# Design review: an antibody Fv against Veg protein

The surface that this antibody Fv covered on the Veg protein of Eubacteriales was a patch of strands and adjoining loops, where exposed hydrophobic side chains lay among charged ones.

Target sequence: MAVQQADINRVRASVSGQLGNKVMIQLDRGRNRVDIQEGVIKGAYPSVFTILVDDENEKNPPQLLSFSYADVLTRDIRMKLC

Starting Fv: VH: QVQLQQSGPRLVRPSQTLSLTCAISGDSINKDGRAWSWIRQSPSRGLEWLGRTLYFDGWVNDYAVSVKSRITVNPDTSRNQFTLQLNSVTPEDTALYYCARTNEGGDPDGFDYWGQGTLVTVSS VL: QSALTQPASVSGSPGQSITISCTGTSSDVGSGGLVTWYQQHPDKAPKVLLYYYRYRPSGVSSRFSGSKSGNTASLTISGLQAEDQADYHCSSVASNVPLVFGGGTKLTVL

Co-folded model of the target and the binder:
Amino acid sequence: MAVQQADINRVRASVSGQLGNKVMIQLDRGRNRVDIQEGVIKGAYPSVFTILVDDENEKNPPQLLSFSYADVLTRDIRMKLC
Amino acid sequence: QVQLQQSGPRLVRPSQTLSLTCAISGDSINKDGRAWSWIRQSPSRGLEWLGRTLYFDGWVNDYAVSVKSRITVNPDTSRNQFTLQLNSVTPEDTALYYCARTNEGGDPDGFDYWGQGTLVTVSS
Amino acid sequence: QSALTQPASVSGSPGQSITISCTGTSSDVGSGGLVTWYQQHPDKAPKVLLYYYRYRPSGVSSRFSGSKSGNTASLTISGLQAEDQADYHCSSVASNVPLVFGGGTKLTVL
Repeated sequence: MAVQQADINRVRASVSGQLGNKVMIQLDRGRNRVDIQEGVIKGAYPSVFTILVDDENEKNPPQLLSFSYADVLTRDIRMKLC
Repeated sequence: QVQLQQSGPRLVRPSQTLSLTCAISGDSINKDGRAWSWIRQSPSRGLEWLGRTLYFDGWVNDYAVSVKSRITVNPDTSRNQFTLQLNSVTPEDTALYYCARTNEGGDPDGFDYWGQGTLVTVSS
Repeated sequence: QSALTQPASVSGSPGQSITISCTGTSSDVGSGGLVTWYQQHPDKAPKVLLYYYRYRPSGVSSRFSGSKSGNTASLTISGLQAEDQADYHCSSVASNVPLVFGGGTKLTVL
């Protein structure tokens, strides 16, 4: 399935408009496994964006996860505003 | 071990360009999520972030508003270093200048490695 | 607005606990801003004490702890020691403002 530049540009604009906002992220790990985490959209760059995730029970340090805008289109990451 | 080694002149005349270099060992300047900053410190203004170059599948530069019209930060991947150019300096640009690294991906642990500092005096 | 507010100085006696504040806005300290605390001894570069307001890097003493309430982050040093005499800086990076530092706090151990 080909990912079009116009679709990537639309995702980039959407992510950029949500900088600083809290999101629930869902990562598809295959075999119907999904990881659901709360994070904050921290940075939006030309090719990638970052989400700061913090462990709710504080057992792990926070991490800046990076994704391409194409990852949103392929549903490798799904995001929902909180 | 990551080390940042600074070099450049310590005396610059007013209206000239201040140029400093930060050479990196133990890391790669073009590693995804690495941001390479210039920070200065003076008694009157404390620590002041000036700008950075960031590699995230391409180069992105960000500059502080206070110096945006005069500053350029350039990466040099062949020498694994980055530079500061600050144009049209005045005595108010006299400060101790540092280069420093941050991560924009992975561990968000602040400026974790700093250069040794270069005291630059702007004077006639 | 970009400056973070810190007290200019604080002091304490050995063995006491002290707290240094860093006050900003909802867009840099209060929301998902990355607040970092640095210790700086004379003639040395700053060193990270806490990141994301409360996490210690490896090698930093557990005497340093952090908290956040509203738009204020706080650094607490317990069991104050002579070597804690230094300058302390906070910084924040927020999504819609550039990186900023506080004005710095000089800690004197009496």

Every structure and outcome described here came from computation, and none was measured in an experiment. Residues are numbered sequentially along each chain, not by an antibody scheme.

In the starting model, heavy-chain CDR-H2 lay against target Y45, P46 and V48, while CDR-H3 reached target Y45 and the stretch from P62 to L64. The light chain covered target K42, L52 and P62, met the acidic D54 and E58, and extended to L19 and G20. Each design was compared with the baseline, meaning the best design up to that point.

## 1. Heavy-chain E104Q

Should heavy-chain E104Q be adopted, the prediction was that the target would be held more weakly. In the baseline, this CDR-H3 glutamate formed a hydrogen bond with target Y45. Glutamine has nearly the same shape but no charge, and its amide is generally a weaker acceptor than a carboxylate. That may explain the loss, although the variant could not be placed reliably on the target. The glutamate stayed.

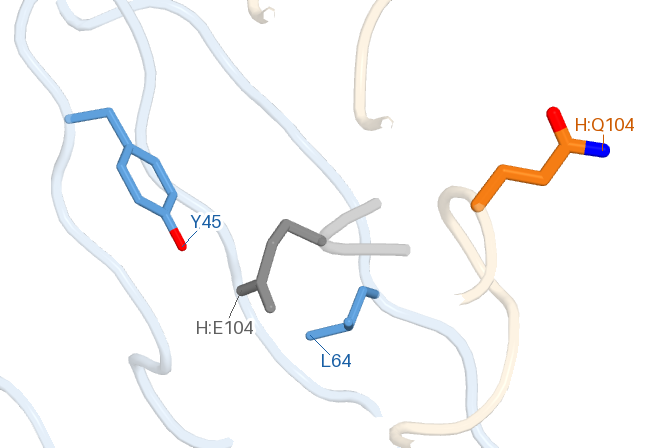
Heavy-chain E104Q laid onto the baseline pose near target Y45 and L64, with the old side chain in gray, the new one in orange and target residues in blue. These views use one predicted model apiece and draw its polar contacts as dashes; the discussion ignores those that don't recur across predictions.

## 2. Light-chain Y52K

What light-chain Y52K did to predicted binding was weaken it greatly. The CDR-L2 tyrosine had rested against target L52, D54 and P62, and the lysine variant gave no trustworthy pose. A lysine could in principle pair with the aspartate, but a broad ring probably suited the leucine and proline better than a flexible, charged chain. The mutation was dropped.

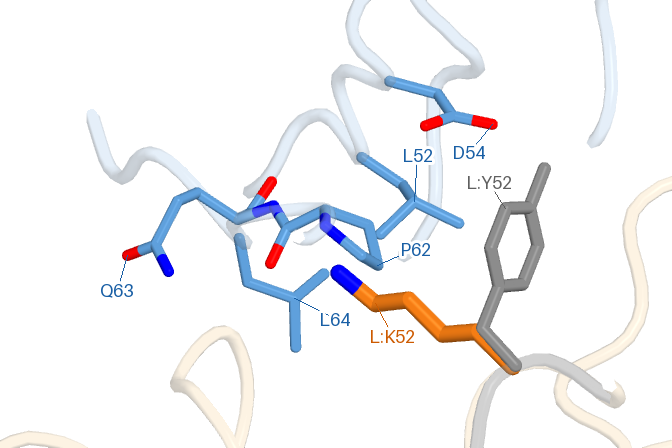
Light-chain Y52K superimposed on the baseline pose, with target L52, D54, P62, Q63 and L64.

## 3. Heavy-chain P108W

The computed verdict on heavy-chain P108W was that binding worsened. This CDR-H3 proline had sat against target P62 and L64. Tryptophan kept the position hydrophobic, but its large, rigid ring system may have been hard to accommodate. The modelled arrangement was too uncertain to confirm this, and the baseline was unchanged.

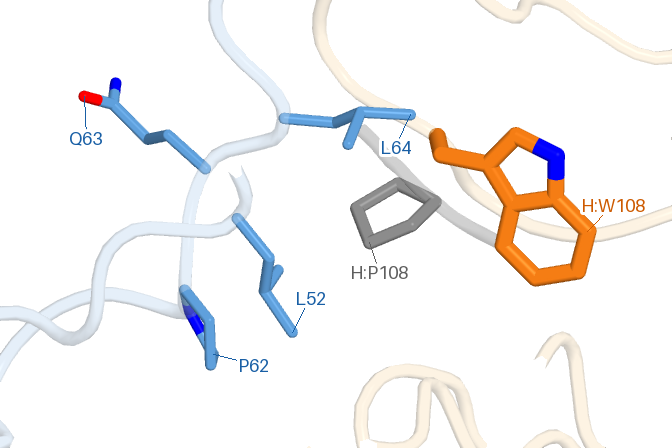
Heavy-chain P108W beside target L52, P62, Q63 and L64.

## 4. Light-chain V93I

For the light-chain V93I variant, predicted binding was about on par with the baseline. The CDR-L3 valine had used its backbone to form a hydrogen bond with target K42, whereas isoleucine only grazed that lysine. The even result suggested that neither this bond nor the small change in side-chain size mattered much. Valine was retained.

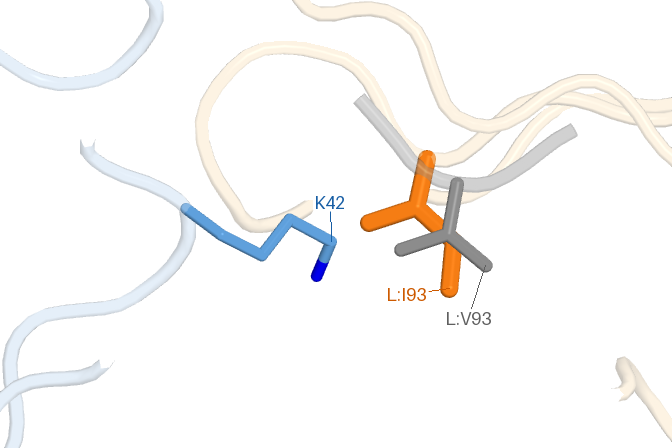
Light-chain V93I next to target K42.

## 5. Light-chain L34N

With light-chain L34N, the modelled hold on the target loosened. The CDR-L1 leucine had made contact with target K42 and L52. Asparagine is similar in size but polar, so it was probably a poorer partner for a leucine and the hydrocarbon stem of a lysine. Its own contacts could not be established, and the mutation was not kept.

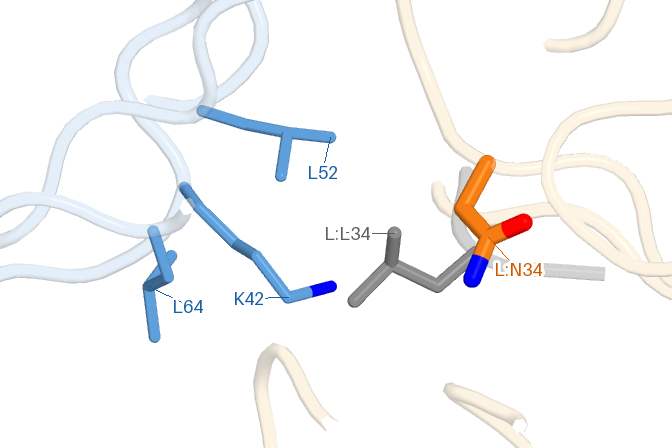
Light-chain L34N with target K42, L52 and L64.

## 6. Heavy-chain P108I

Were heavy-chain P108I adopted, the target was expected to be held more tightly. The proline had touched target P62 and L64, yet isoleucine made no consistent contact with the target, and the Fv shifted its pose. Heavy-chain G106 and D107 lost their hydrogen bonds to target L64 and Q63, respectively, and heavy-chain F56 left target S66.

In exchange, heavy-chain D109 formed a salt bridge with target K42. Light-chain S31 gained a hydrogen bond to the backbone of target K22, and light-chain G32 bonded backbone to backbone with target G20. The benefit therefore seemed indirect, perhaps arising because a reshaped CDR-H3 let the Fv settle differently. Removing proline was not sufficient, given the result with tryptophan, so the size or shape of the replacement probably mattered too. This design became the baseline.

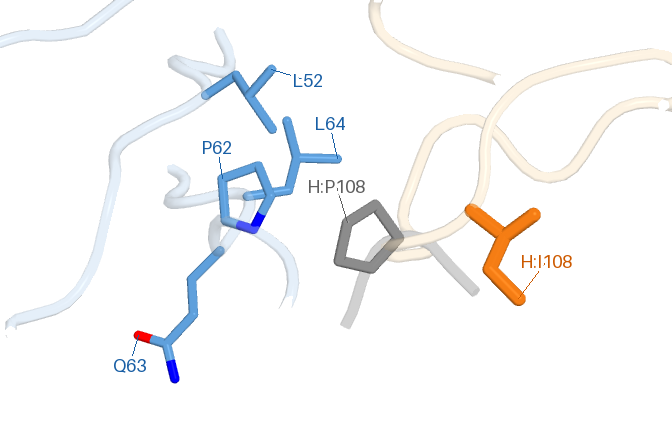
Heavy-chain P108I shown with target L52, P62, Q63 and L64.

## 7. Heavy-chain G58E

What heavy-chain G58E did to computed binding was leave it essentially as it was. The CDR-H2 glycine had only brushed target P46, and glutamate made fuller contact with it. Elsewhere, light-chain Y51 met target P62, light-chain Y52 traded target K42 for V40 and D54, and heavy-chain E104 lost a salt bridge that it made with target K42 in the baseline. These changes may have cancelled out. The mutation was not carried forward.

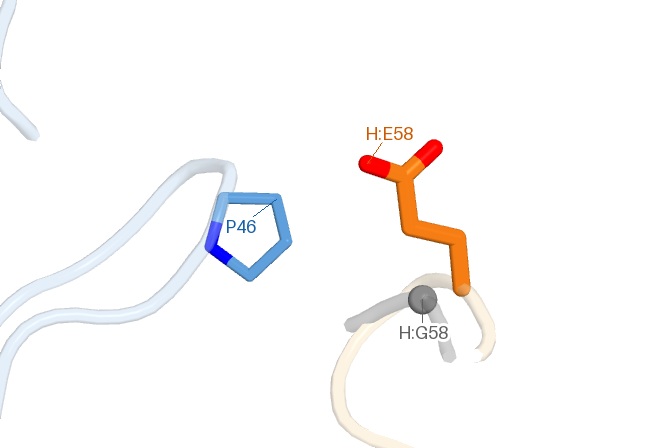
Heavy-chain G58E beside target P46.

## 8. Light-chain L34Q

The verdict on light-chain L34Q was that predicted binding worsened sharply. In the shifted baseline, the leucine lay against target V40 and K42; with glutamine, no dependable pose emerged. Both a shorter and a longer amide had now fared poorly here, which pointed to a need for nonpolar surface more than for a particular reach. Leucine remained.

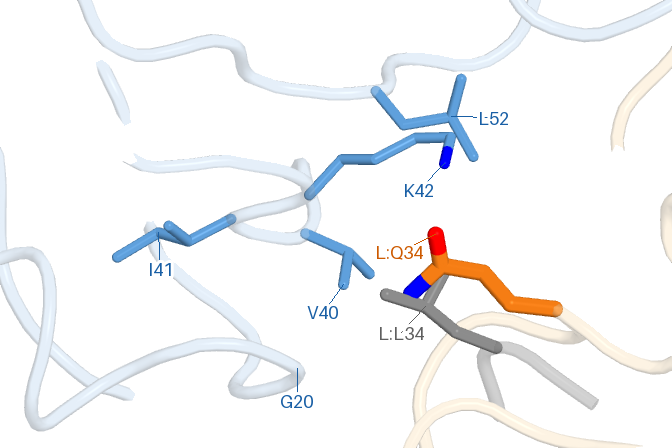
Light-chain L34Q among target G20, V40, I41, K42 and L52.

## 9. Light-chain G32I

The light-chain G32I variant was predicted to bind far more weakly than the baseline. This CDR-L1 glycine had shared a backbone hydrogen bond with target G20. Such a close approach of main chains may have left no room for a branched side chain, though the variant's placement was too uncertain to show a clash. Glycine was kept.

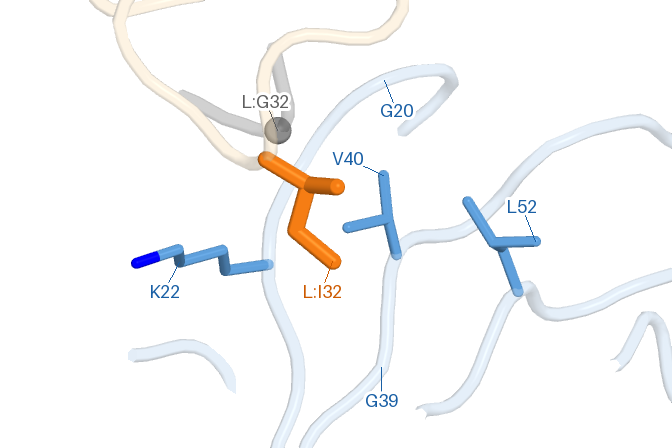
Light-chain G32I overlaid on the baseline pose, with target G20, K22, G39, V40 and L52.

## 10. Heavy-chain D57L

With heavy-chain D57L, the predicted hold on the target loosened greatly. The CDR-H2 aspartate had formed a hydrogen bond with target S47, in the loop carrying Y45 and P46. A leucine side chain cannot make that bond, and the variant found no convincing pose. Despite its hydrophobic neighbours, the serine appeared to call for a polar partner. The baseline stood.

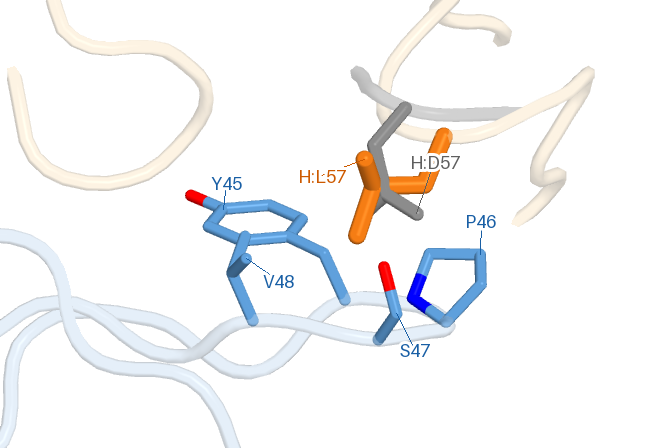
Heavy-chain D57L laid onto the baseline pose near target Y45, P46, S47 and V48.

## 11. Light-chain G32K

Should light-chain G32K be adopted, the target was expected to be held far more weakly. The model could not settle on an arrangement, so the fate of the glycine's backbone bond to target G20 was unknown. Lysine is flexible and unbranched, which suggested that the difficulty with isoleucine had gone beyond branching or hydrophobicity. The mutation was discarded.

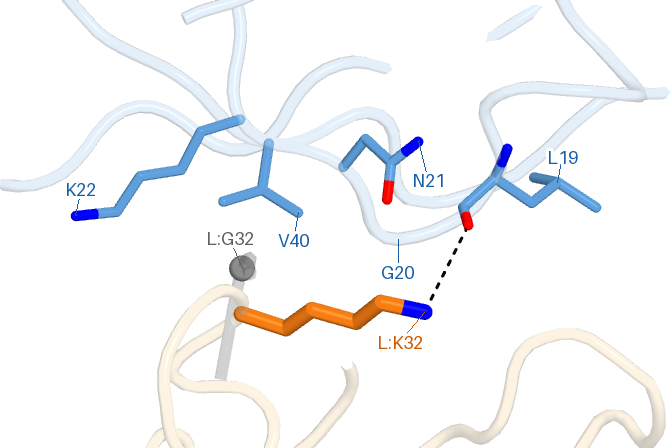
Light-chain G32K with target L19, G20, N21, K22 and V40.

## 12. Light-chain G32F

The effect of light-chain G32F on modelled binding was to weaken it severely. Where glycine had bonded to the backbone of target G20, phenylalanine gave no reliable contacts to inspect. Aliphatic, charged and aromatic replacements had all cost heavily. The simplest inference was that this loop needed glycine's small size or its unusual backbone freedom, and glycine again stayed.

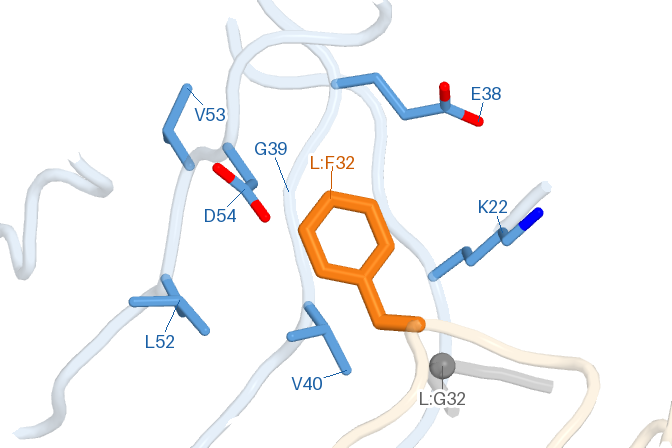
Light-chain G32F with target K22, E38, G39, V40, L52, V53 and D54.

## 13. Light-chain V29N

The computed verdict on light-chain V29N was that binding improved greatly. The CDR-L1 valine had made no lasting contact with the target. Asparagine lay against target K22 and formed hydrogen bonds to the backbones of target K22 and C82, while its own backbone bonded to target N21. An amide can both donate and accept hydrogen bonds, which probably suited this exposed main chain as valine could not.

The neighbouring contacts also changed. Light-chain G30 and S31 took over backbone pairing with target G20 from light-chain G32, and light-chain L34 regained target L52. Light-chain S31 gave up its bond to target K22, and heavy-chain E104 lost its salt bridge to target K42. This design, which also carried heavy-chain P108I, became the baseline.

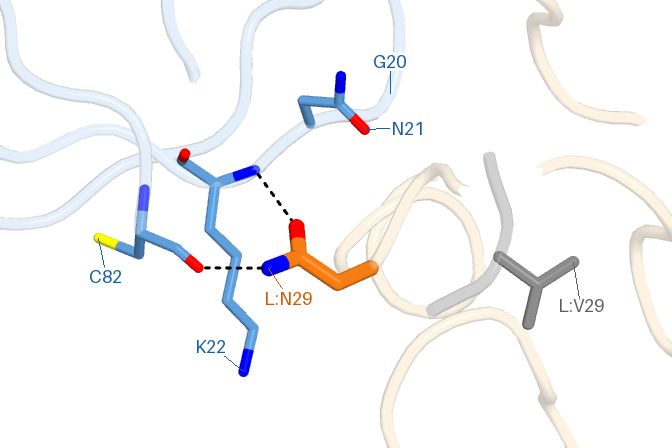
Light-chain V29N, with the previous binder laid onto the new pose, beside target G20, N21, K22 and C82.

## 14. Light-chain D28N

For the light-chain D28N variant, computed binding was roughly level with the baseline. The CDR-L1 aspartate had touched target G20, while asparagine kept no regular target contact. The salt bridge from light-chain framework K68 to target E56 disappeared, and heavy-chain F56 gained contact with target P46. The lost interactions were presumably minor or compensated. Aspartate was retained.

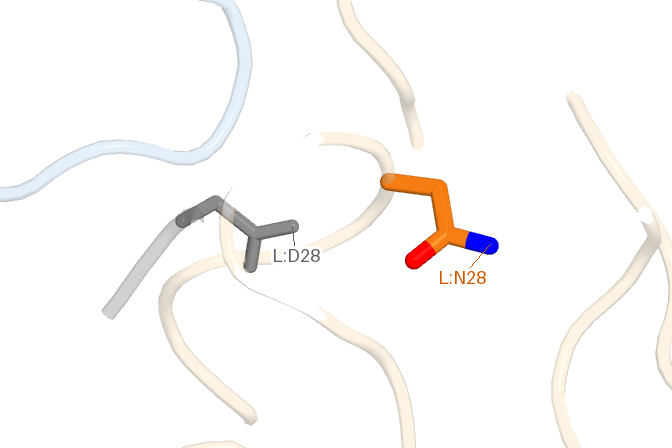
Light-chain D28N, with the baseline binder laid onto the variant's pose and no target residue near enough to be drawn.

## 15. Light-chain Y52V

With light-chain Y52V, the modelled hold on the target became much looser. Tyrosine had covered target K42, L52 and P62; valine kept the leucine and proline but no longer reached the lysine. In another loop, light-chain N29 lost its hydrogen bonds to target N21 and K22, along with its packing against K22. Together with the lysine result, this suggested that the large ring helped seat the light chain, and that hydrophobic character alone was not enough. The mutation was rejected.

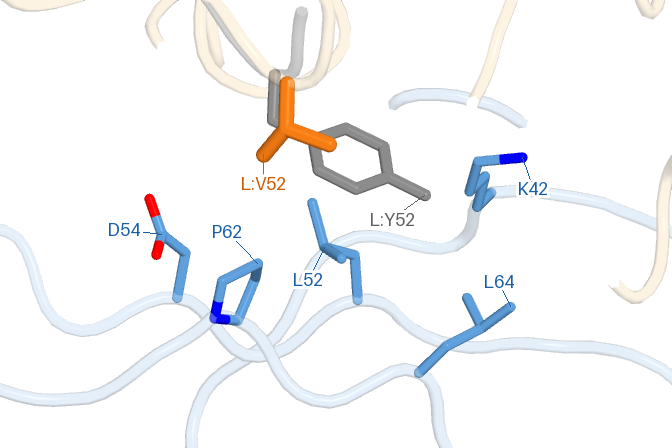
Light-chain Y52V with target K42, L52, D54, P62 and L64.

## The resulting design and what the target favored

The best design overall was heavy-chain P108I + light-chain V29N. Its predicted binding was far better than that of the starting Fv, and its interface was modelled with moderate confidence.

Final Fv: VH: QVQLQQSGPRLVRPSQTLSLTCAISGDSINKDGRAWSWIRQSPSRGLEWLGRTLYFDGWVNDYAVSVKSRITVNPDTSRNQFTLQLNSVTPEDTALYYCARTNEGGDIDGFDYWGQGTLVTVSS VL: QSALTQPASVSGSPGQSITISCTGTSSDNGSGGLVTWYQQHPDKAPKVLLYYYRYRPSGVSSRFSGSKSGNTASLTISGLQAEDQADYHCSSVASNVPLVFGGGTKLTVL

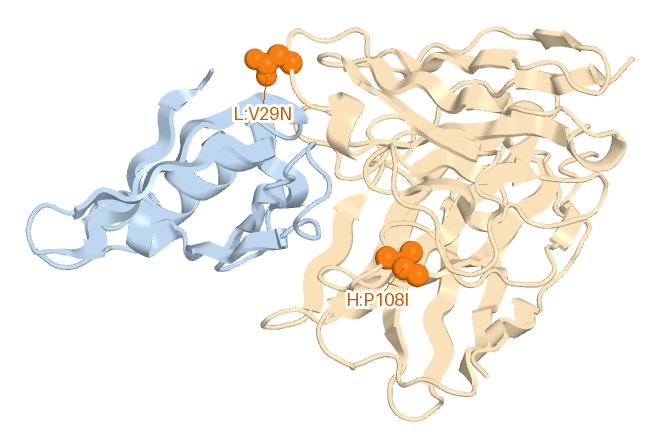
The whole final complex, with the target in pale blue, the binder in pale orange and the side chains of heavy-chain P108I + light-chain V29N as orange spheres.

The predictions favored a CDR-L1 that formed hydrogen bonds along target G20 to K22 and with target C82, using asparagine at light-chain 29 and the backbone of light-chain 30 and 31. Over target V40, K42, L52 and P62, they favored a nonpolar leucine at light-chain 34 and an aromatic tyrosine at light-chain 52. At target Y45 and S47, they preferred the carboxylates of heavy-chain E104 and D57 to the replacements tried. Isoleucine was preferred at heavy-chain 108, apparently for its effect on the pose.

The final model also paired heavy-chain D109 with target K42 and light-chain R54 with target D54, and set heavy-chain L54 and F56 against target Y45, but those positions were never varied. The mutations at heavy-chain 58 and light-chain 28 and 93 made little difference. The predictions argued for avoiding amides at light-chain 34, loss of the ring at light-chain 52, tryptophan at heavy-chain 108 and, at least in the pose where it was tested, any bulky replacement for light-chain G32.